# Side-chain replacements in a minibinder against archaeal 3-beta hydroxysteroid dehydrogenase

The target was 3-beta hydroxysteroid dehydrogenase from Archaea, possibly a single domain of it.

Target sequence: MDTDAIETVFVAGASGDTGRHLLRLLDRRVPTVRALTRSAERTPELRSLGADEVVVDDLLDPDGDDLAGALADTDVVLSAVGSDATDVLGSGPYVDGEGTVALLEAAVDAGVAAFVMESAIGVGDEPASRLATAFDVAIRPLQAAKATAEAAIRDADVRHTILRPGVLTNGPRTDTASVAEPGAKLWGAVSRADVARLMAAAPVTDAAADRTFEVVSEPAFPDRSLSVDWRLPGRDDADVPVRTE

Starting binder sequence: GLSDYELEIFEALLFIVFKKEGKEAAIESIEEVLKEYPEAKEMVEKFKKTFLSGKENPEAEKEMKKLIDLIFN

Modelled complex:
């Protein structure tokens, strides 16, 4: 998509740490930012971060009319849904899987132009490293849920980008994240701020169309990294990094 | 070798296995981790003492849940 063609962005998982970075980043870049949260009490915070509209719904038990209404005239969906410790320690269903599929189906029905998923490194058939193999064993049901969502996204009639970040941190935005094809065996950490930048850029970055990327900041095998010219939506000087973040 | 953060990730993964699959599964996972990463021995001994001793440790569980939130959410 062209950098200035995006009018409305819908952010799922908006109250999570990646989602909060997305709201700050999109503020003043696109005309309308819609945020989905499970908790009505988060509405003032999400609005202060830049959300123009806040939708309170649960993707594991959505109100179909509310979700359809929120996605009407939406150009881009950015899905940063993730499981907290309670969800990870539970037996499902996981928002990462069934919730993401429900959102995807509603987005396709609404005619959304691009759908971006924050997944995780190690989703899929080949682990990124021996460390990632242990990760797969410990969280197999959650990883299987993410894999189901990824497969649904790839089969859907929508432009997509799937990001599989390494170990997420709450460090600053560095703009140093590297991407690679699945199975490149990149290993490392990446800040949620850096992931949010790539999520926001993916709909307007030609090289990201219908791609899945592994994402880390300091890869174990840097010669396997791809060169991608990540561009953010909008045109104003808000692209200048904030030094205090 | 494994960084301190990588060791914390292994510890969180062992805790997830313990809570979801039980003590025997956690012990089997520990054996696999030590086979591949002998340098994790100190973390494993701390994990066994903290979570596999039979004594409840609510503060350690709270800190582990914060680490899980950091890793996955």

All structures and binding changes described here were predicted by computation, not measured.

## Ile16Trp + Phe72Met

When introduced into the starting binder, Ile16Trp + Phe72Met was predicted to impair binding severely, and the parent sequence was kept. Binder Ile16 had rested against target Val88, Leu89 and Ile139, and binder Phe72 against target Val88, Ile139 and Leu142. The variant could not be placed reliably. Tryptophan may have crowded this shared hydrophobic patch, or flexible methionine may have filled it less well than a ring.

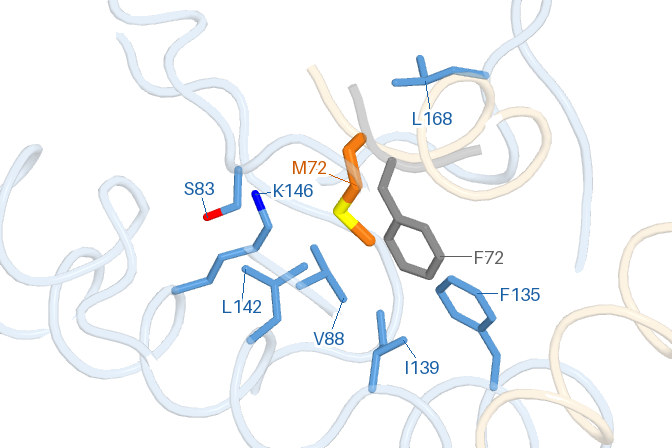
Phe72Met is shown with the old side chain in gray, the new one in orange, and target residues including Val88, Ile139 and Leu142 in blue. Dashes in these pictures mark polar contacts in a single prediction; the discussion ignores those that don't recur across predictions.

## Val17Asp

The binder bearing Val17Asp outperformed the parent sequence in predicted binding and took its place. Both side chains, in the first helix, lay against target Ala138. New contacts appeared elsewhere: binder Ile9 and Phe10 reached target Trp187, and binder Ile16 reached target Ala138. The carboxylate found no polar partner to explain the gain, which may instead have come from a subtle resettling of the helix.

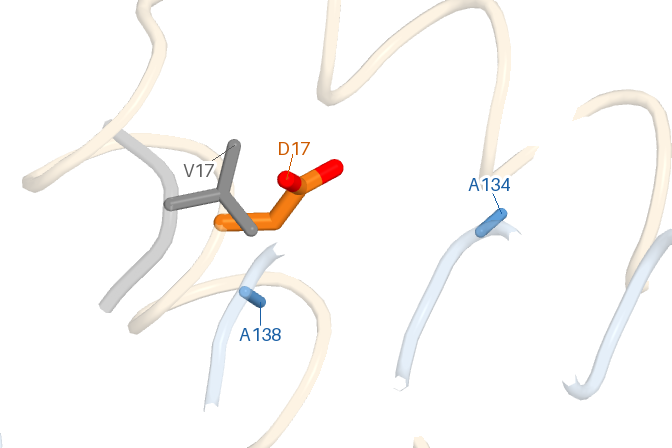
Val17Asp is shown beside target Ala134 and Ala138.

## Val33Phe + Tyr37Trp + Asp69Pro + Asn73Thr

Taken as a set, Val33Phe + Tyr37Trp + Asp69Pro + Asn73Thr appeared to disfavor modelled binding strongly and was discarded. Binder Val33 had touched target Leu131 and Phe135, with binder Tyr37 also on that leucine. In the fourth helix, Asp69 had hydrogen-bonded to the backbone of target Ala85, while the terminal Asn73 made only glancing contacts. No dependable complex emerged. Proline lacks a polar side chain and distorts helices, making it a plausible cause, although the larger aromatics could also have interfered.

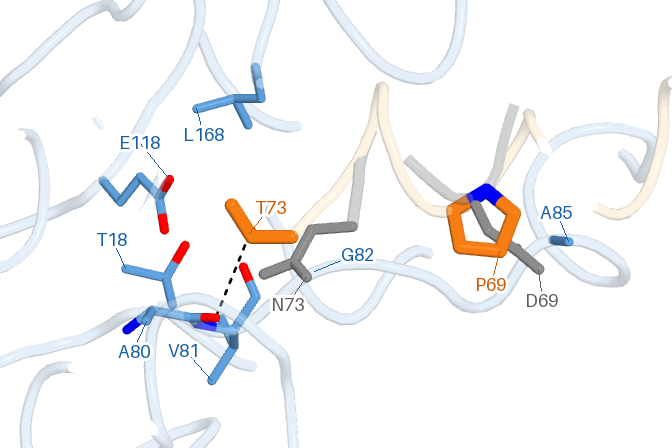
Asn73Thr and Asp69Pro are shown with target residues including Gly82, Ala85 and Leu168.

## Glu6Lys + Leu13Val + Ser29Ala + Glu36Gln

Once introduced, Glu6Lys + Leu13Val + Ser29Ala + Glu36Gln greatly weakened predicted binding and was not retained. Binder Leu13 had packed against target Phe135, whereas the other three residues only grazed the target. The variant's position was uncertain. Valine is shorter than leucine and less suited to a helix, so a loss of hydrophobic contact was one possible explanation, inseparable here from the changes in charge.

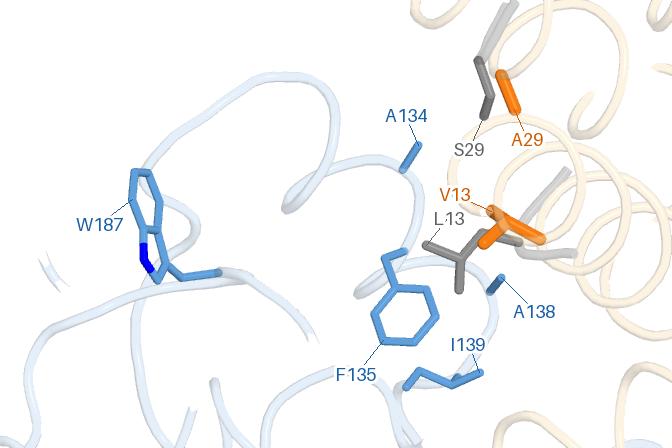
Leu13Val and Ser29Ala are shown with target Ala134, Phe135, Ala138, Ile139 and Trp187.

## Tyr5Asp + Tyr37Lys

The binder bearing Tyr5Asp + Tyr37Lys fell far below the parent sequence in computed binding and was dropped. Binder Tyr5, early in the first helix, had touched target Ala189, and the loop residue Tyr37 had covered target Leu131. No trustworthy arrangement was found. Lysine may have been a poor cover for that leucine, but this variant could not apportion the loss between the replacements.

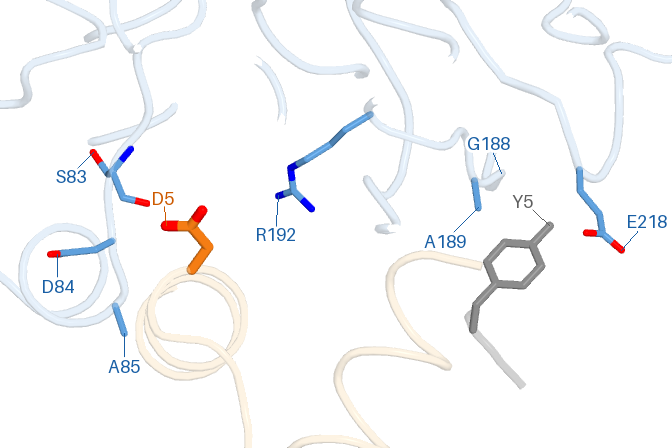
Tyr5Asp is shown with target residues including Gly188, Ala189 and Arg192, the variant being superimposed on the earlier design's pose.

## Lys65Leu

Taken on its own, Lys65Leu appeared neutral for predicted binding, so lysine stayed. From the fourth helix, Lys65 had lain against target Ala85 and Leu89, whereas leucine reached only Ala85. Binder Phe15 and Ile68 also lost touch with target Leu89. The lysine's hydrocarbon stem probably already supplied what nonpolar surface this position needed.

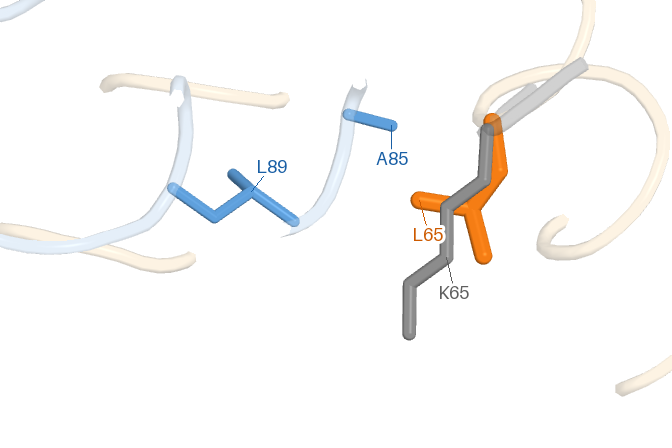
Lys65Leu is shown beside target Ala85 and Leu89.

## Val33Leu + Lys49Glu

When introduced together, Val33Leu + Lys49Glu had essentially no effect on modelled binding, and the parent sequence stood. In the second helix, Leu33 kept the valine's contact with target Leu131 but not with Phe135. Position 49, in the third helix, had no lasting target contact in either form. Binder Phe10 left target Trp187, while binder Lys35 no longer lay near the like-charged target Arg130, so reduced repulsion may have offset lost packing.

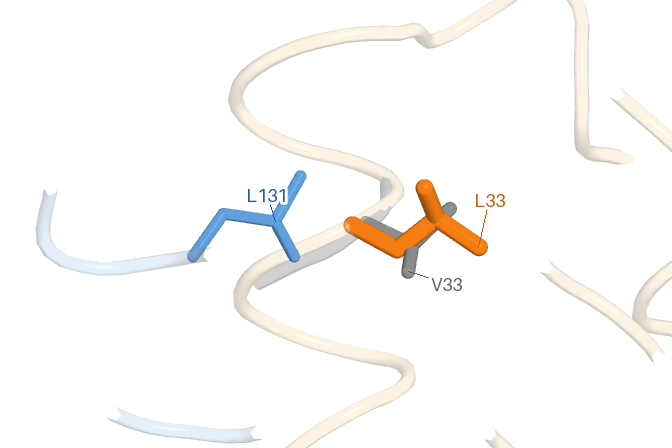
Val33Leu is shown beside target Leu131, with the old binder superimposed on the new pose.

## Glu21Asp + Glu36Lys + Asp69Leu + Phe72Asn

The binder bearing Glu21Asp + Glu36Lys + Asp69Leu + Phe72Asn was predicted to underperform the parent sequence by a wide margin and was set aside. Binder Glu21 had touched target Val137, and binder Glu36 was peripheral. The new contacts could not be assigned with confidence. Leucine could not reproduce the side-chain hydrogen bonding of Asp69, and small, polar asparagine seemed ill suited to replace Phe72 among target Val88, Ile139 and Leu142.

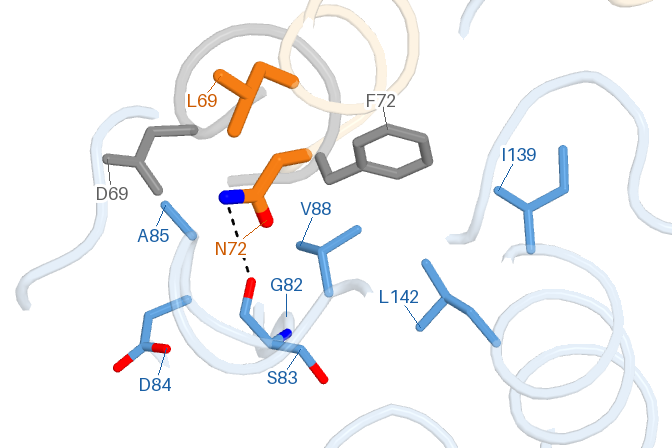
Phe72Asn and Asp69Leu are shown with target residues including Ala85, Val88, Ile139 and Leu142.

## Ser29Met + Phe72Val

Taken as a pair, Ser29Met + Phe72Val appeared to disfavor computed binding and was not adopted. Binder position 29 remained marginal, but Val72 held only target Val88, giving up Ile139 and Leu142. Binder Lys20 gained a hydrogen bond to target Tyr94, while the losses included a salt bridge between binder Glu32 and target Arg130. Valine was probably too short to span the patch that phenylalanine had covered.

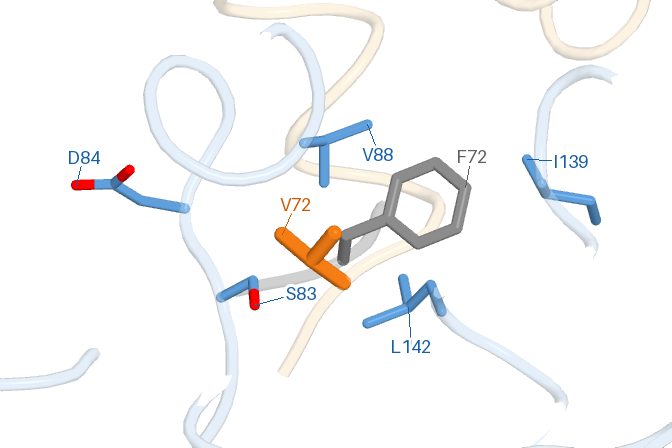
Phe72Val is shown with target Ser83, Asp84, Val88, Ile139 and Leu142.

## Tyr5Phe + Val33Ile + Leu70Arg + Asn73Arg

When placed in this binder, Tyr5Phe + Val33Ile + Leu70Arg + Asn73Arg sharply impaired predicted binding and was rejected. Binder Phe5 met target Val167 in place of Ala189, while binder Ile33 lost the valine's hold on target Leu131 and Phe135. Binder Arg70 kept the backbone hydrogen bond to target Arg192, and binder Arg73 also bonded there but approached target Arg42. Charge repulsion and poorer hydrophobic packing may both have contributed.

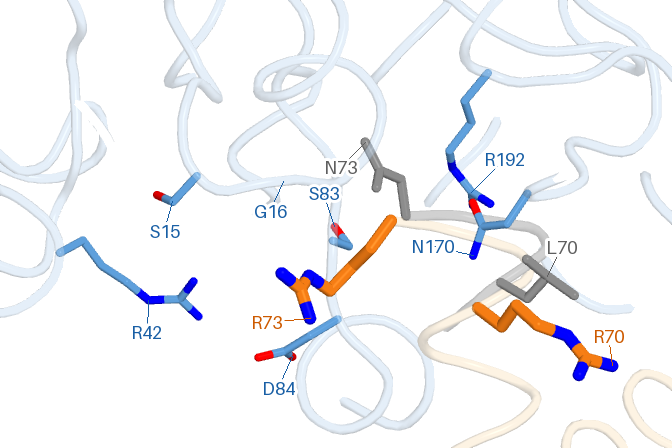
Asn73Arg and Leu70Arg are shown with target residues including Arg42, Asp84 and Arg192.

## Tyr5Asp + Ile9Thr

The binder bearing Tyr5Asp + Ile9Thr surpassed the parent sequence in modelled binding, and both replacements were carried forward. Binder position 5 shifted from target Ala189 to Thr169, a reasonable polar neighbor for aspartate. Binder Thr9 kept target Val167 but released Trp187, and binder Phe10 left target Leu131 and Trp187. These contacts did not readily explain the gain. The result did suggest that the earlier loss with Tyr5Asp had arisen from Tyr37Lys, or that Asp5 needed Thr9 beside it.

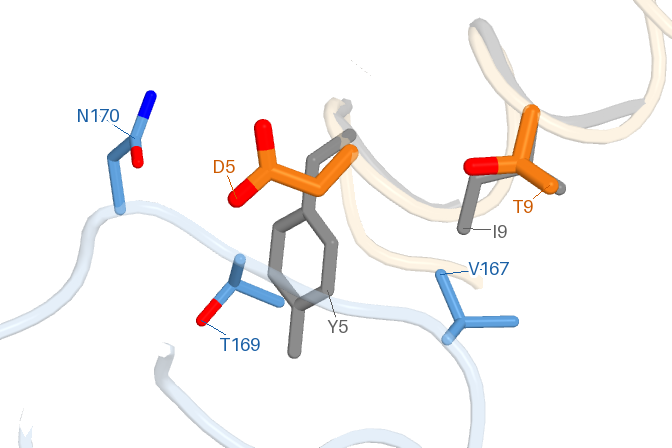
Tyr5Asp and Ile9Thr are shown with target Val167, Thr169 and Asn170, the old binder being overlaid on the new pose.

## Leu13Phe + Lys20Tyr

Taken together, Leu13Phe + Lys20Tyr appeared highly unfavorable for predicted binding, leaving the parent sequence unchanged. Binder Leu13 had sat against target Phe135 and Ile139. Binder Lys20 had lain along target Leu89 and hydrogen-bonded to the backbones of target Val88 and Gly90. The variant had no reliable placement. Tyrosine would struggle to mimic an ammonium group bridging backbone carbonyls, and phenylalanine may have been too bulky at position 13.

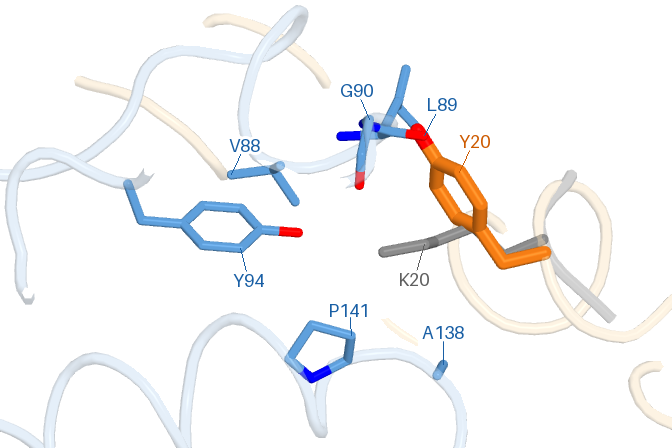
Lys20Tyr is shown with target residues including Val88, Leu89 and Gly90, the variant being overlaid on the earlier design's pose.

## Leu13Met + Leu14Val + Glu32Val + Ile71Glu

On introduction, Leu13Met + Leu14Val + Glu32Val + Ile71Glu greatly reduced computed binding and was discarded. Binder Met13 preserved the leucine's contacts, but binder positions 14 and 33 lost touch with target Phe135. Binder Val32 met target Ala134 instead of Arg130 and Leu131, and binder Glu71 brushed target Val167, Leu168 and Arg192 without forming a salt bridge. Thinner coverage of the target's phenylalanine and an unpaired charge near nonpolar residues were both plausible costs.

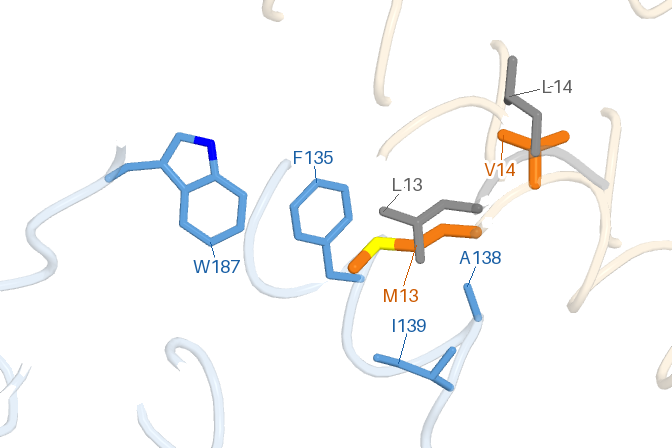
Leu13Met and Leu14Val are shown with target Phe135, Ala138, Ile139 and Trp187.

## Leu70Lys + Phe72Ile

The binder bearing Leu70Lys + Phe72Ile trailed far behind the parent sequence in predicted binding and was not kept. Binder Lys70 retained the backbone hydrogen bond to target Arg192, but brought a positive charge into its neighborhood. Binder Ile72 lay on target Ser83 and Asp84 instead of Val88 and Leu142. Binder Leu13 also lost target Ile139, and binder Ile16 and Lys20 lost target Leu89, suggesting a general loosening of the hydrophobic center.

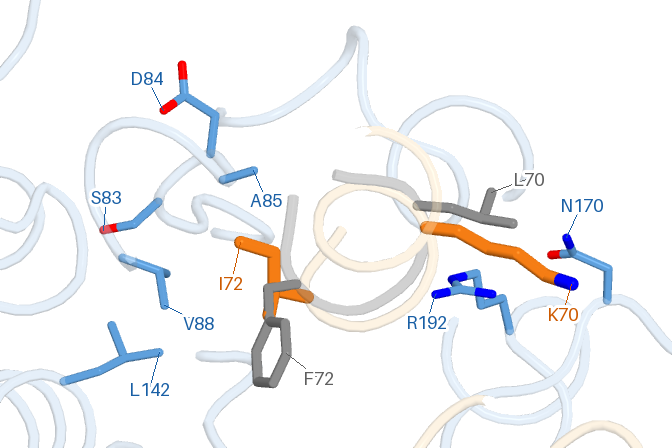
Phe72Ile and Leu70Lys are shown with target residues including Ser83, Asp84, Val88, Leu142 and Arg192.

## Glu32Leu + Val33Leu + Leu70Tyr + Ile71Val

Taken as a group, Glu32Leu + Val33Leu + Leu70Tyr + Ile71Val appeared to favor modelled binding, and this variant became the parent sequence. Binder Tyr70 kept the backbone bond to target Arg192, packed against that arginine and added a hydrogen bond to the backbone of target Asn170. Binder Leu32 still touched target Arg130 and Leu131, binder Leu33 kept only Leu131, and binder Val71 stayed peripheral.

Elsewhere, binder Phe10 regained target Trp187, and binder Asn73 traded packing for a hydrogen bond to the backbone of target Ser83. Tyrosine's ring and hydroxyl offered an attractive explanation, although no variant isolated their contribution.

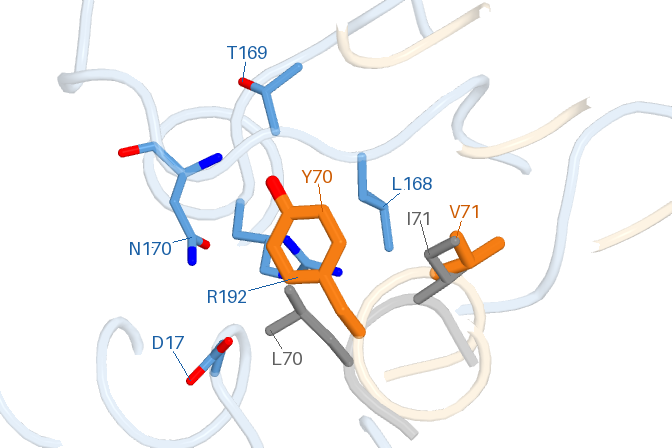
Leu70Tyr and Ile71Val are shown with target residues including Leu168, Asn170 and Arg192.

## Lys66Glu

When introduced into this binder, Lys66Glu left predicted binding about the same and was not adopted. Although position 66 belonged to the fourth helix, neither side chain engaged the target consistently, which probably explained why a charge reversal was tolerated.

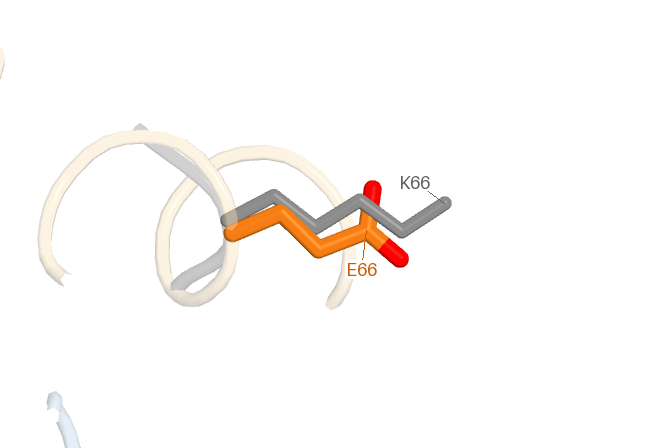
Lys66Glu is shown with no target residue near enough to be drawn.

## The final design and the target's preferences

The best design combined Tyr5Asp + Ile9Thr + Val17Asp + Glu32Leu + Val33Leu + Leu70Tyr + Ile71Val and was predicted to bind far better than the starting binder.

Final sequence: GLSDDELETFEALLFIDFKKEGKEAAIESIELLLKEYPEAKEMVEKFKKTFLSGKENPEAEKEMKKLIDYVFN

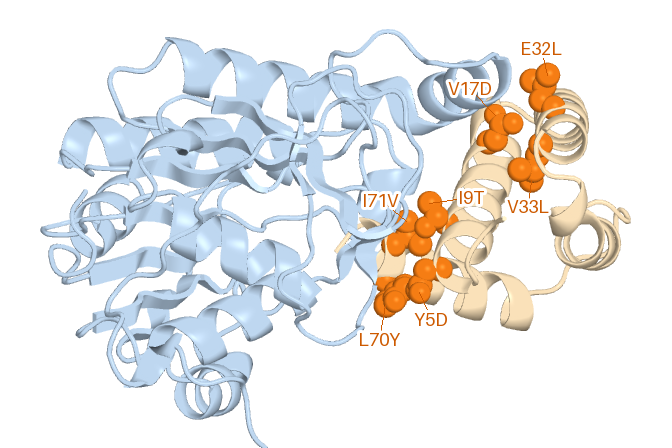
The whole final complex is shown with the target in pale blue, the binder in pale orange and the side chains that differ from the start as orange spheres.

The predictions favored a hydrophobic center of binder Leu13, Ile16 and Phe72, set against target Val88, Leu89, Phe135, Ile139 and Leu142. Medium-sized aliphatic side chains seemed to suit positions 13 and 16, and an aromatic ring position 72. Every variant that altered these residues fared worse, although always with other replacements present. Binder Leu32, Leu33 and Tyr37 supplied further nonpolar cover for target Leu131.

Around this center, the favored designs hydrogen-bonded to the target backbone through binder Lys20 and Asp69, joined in the best by Tyr70 and Asn73. Small polar side chains were preferred at binder position 17 and, as a pair, at 5 and 9, while the replacements tried at 49, 65 and 66 made little difference. The predictions argued against removing the backbone-binding side chains, placing positive charge at binder positions 70 and 73 near the target's arginines, and shrinking or enlarging the central hydrophobic residues.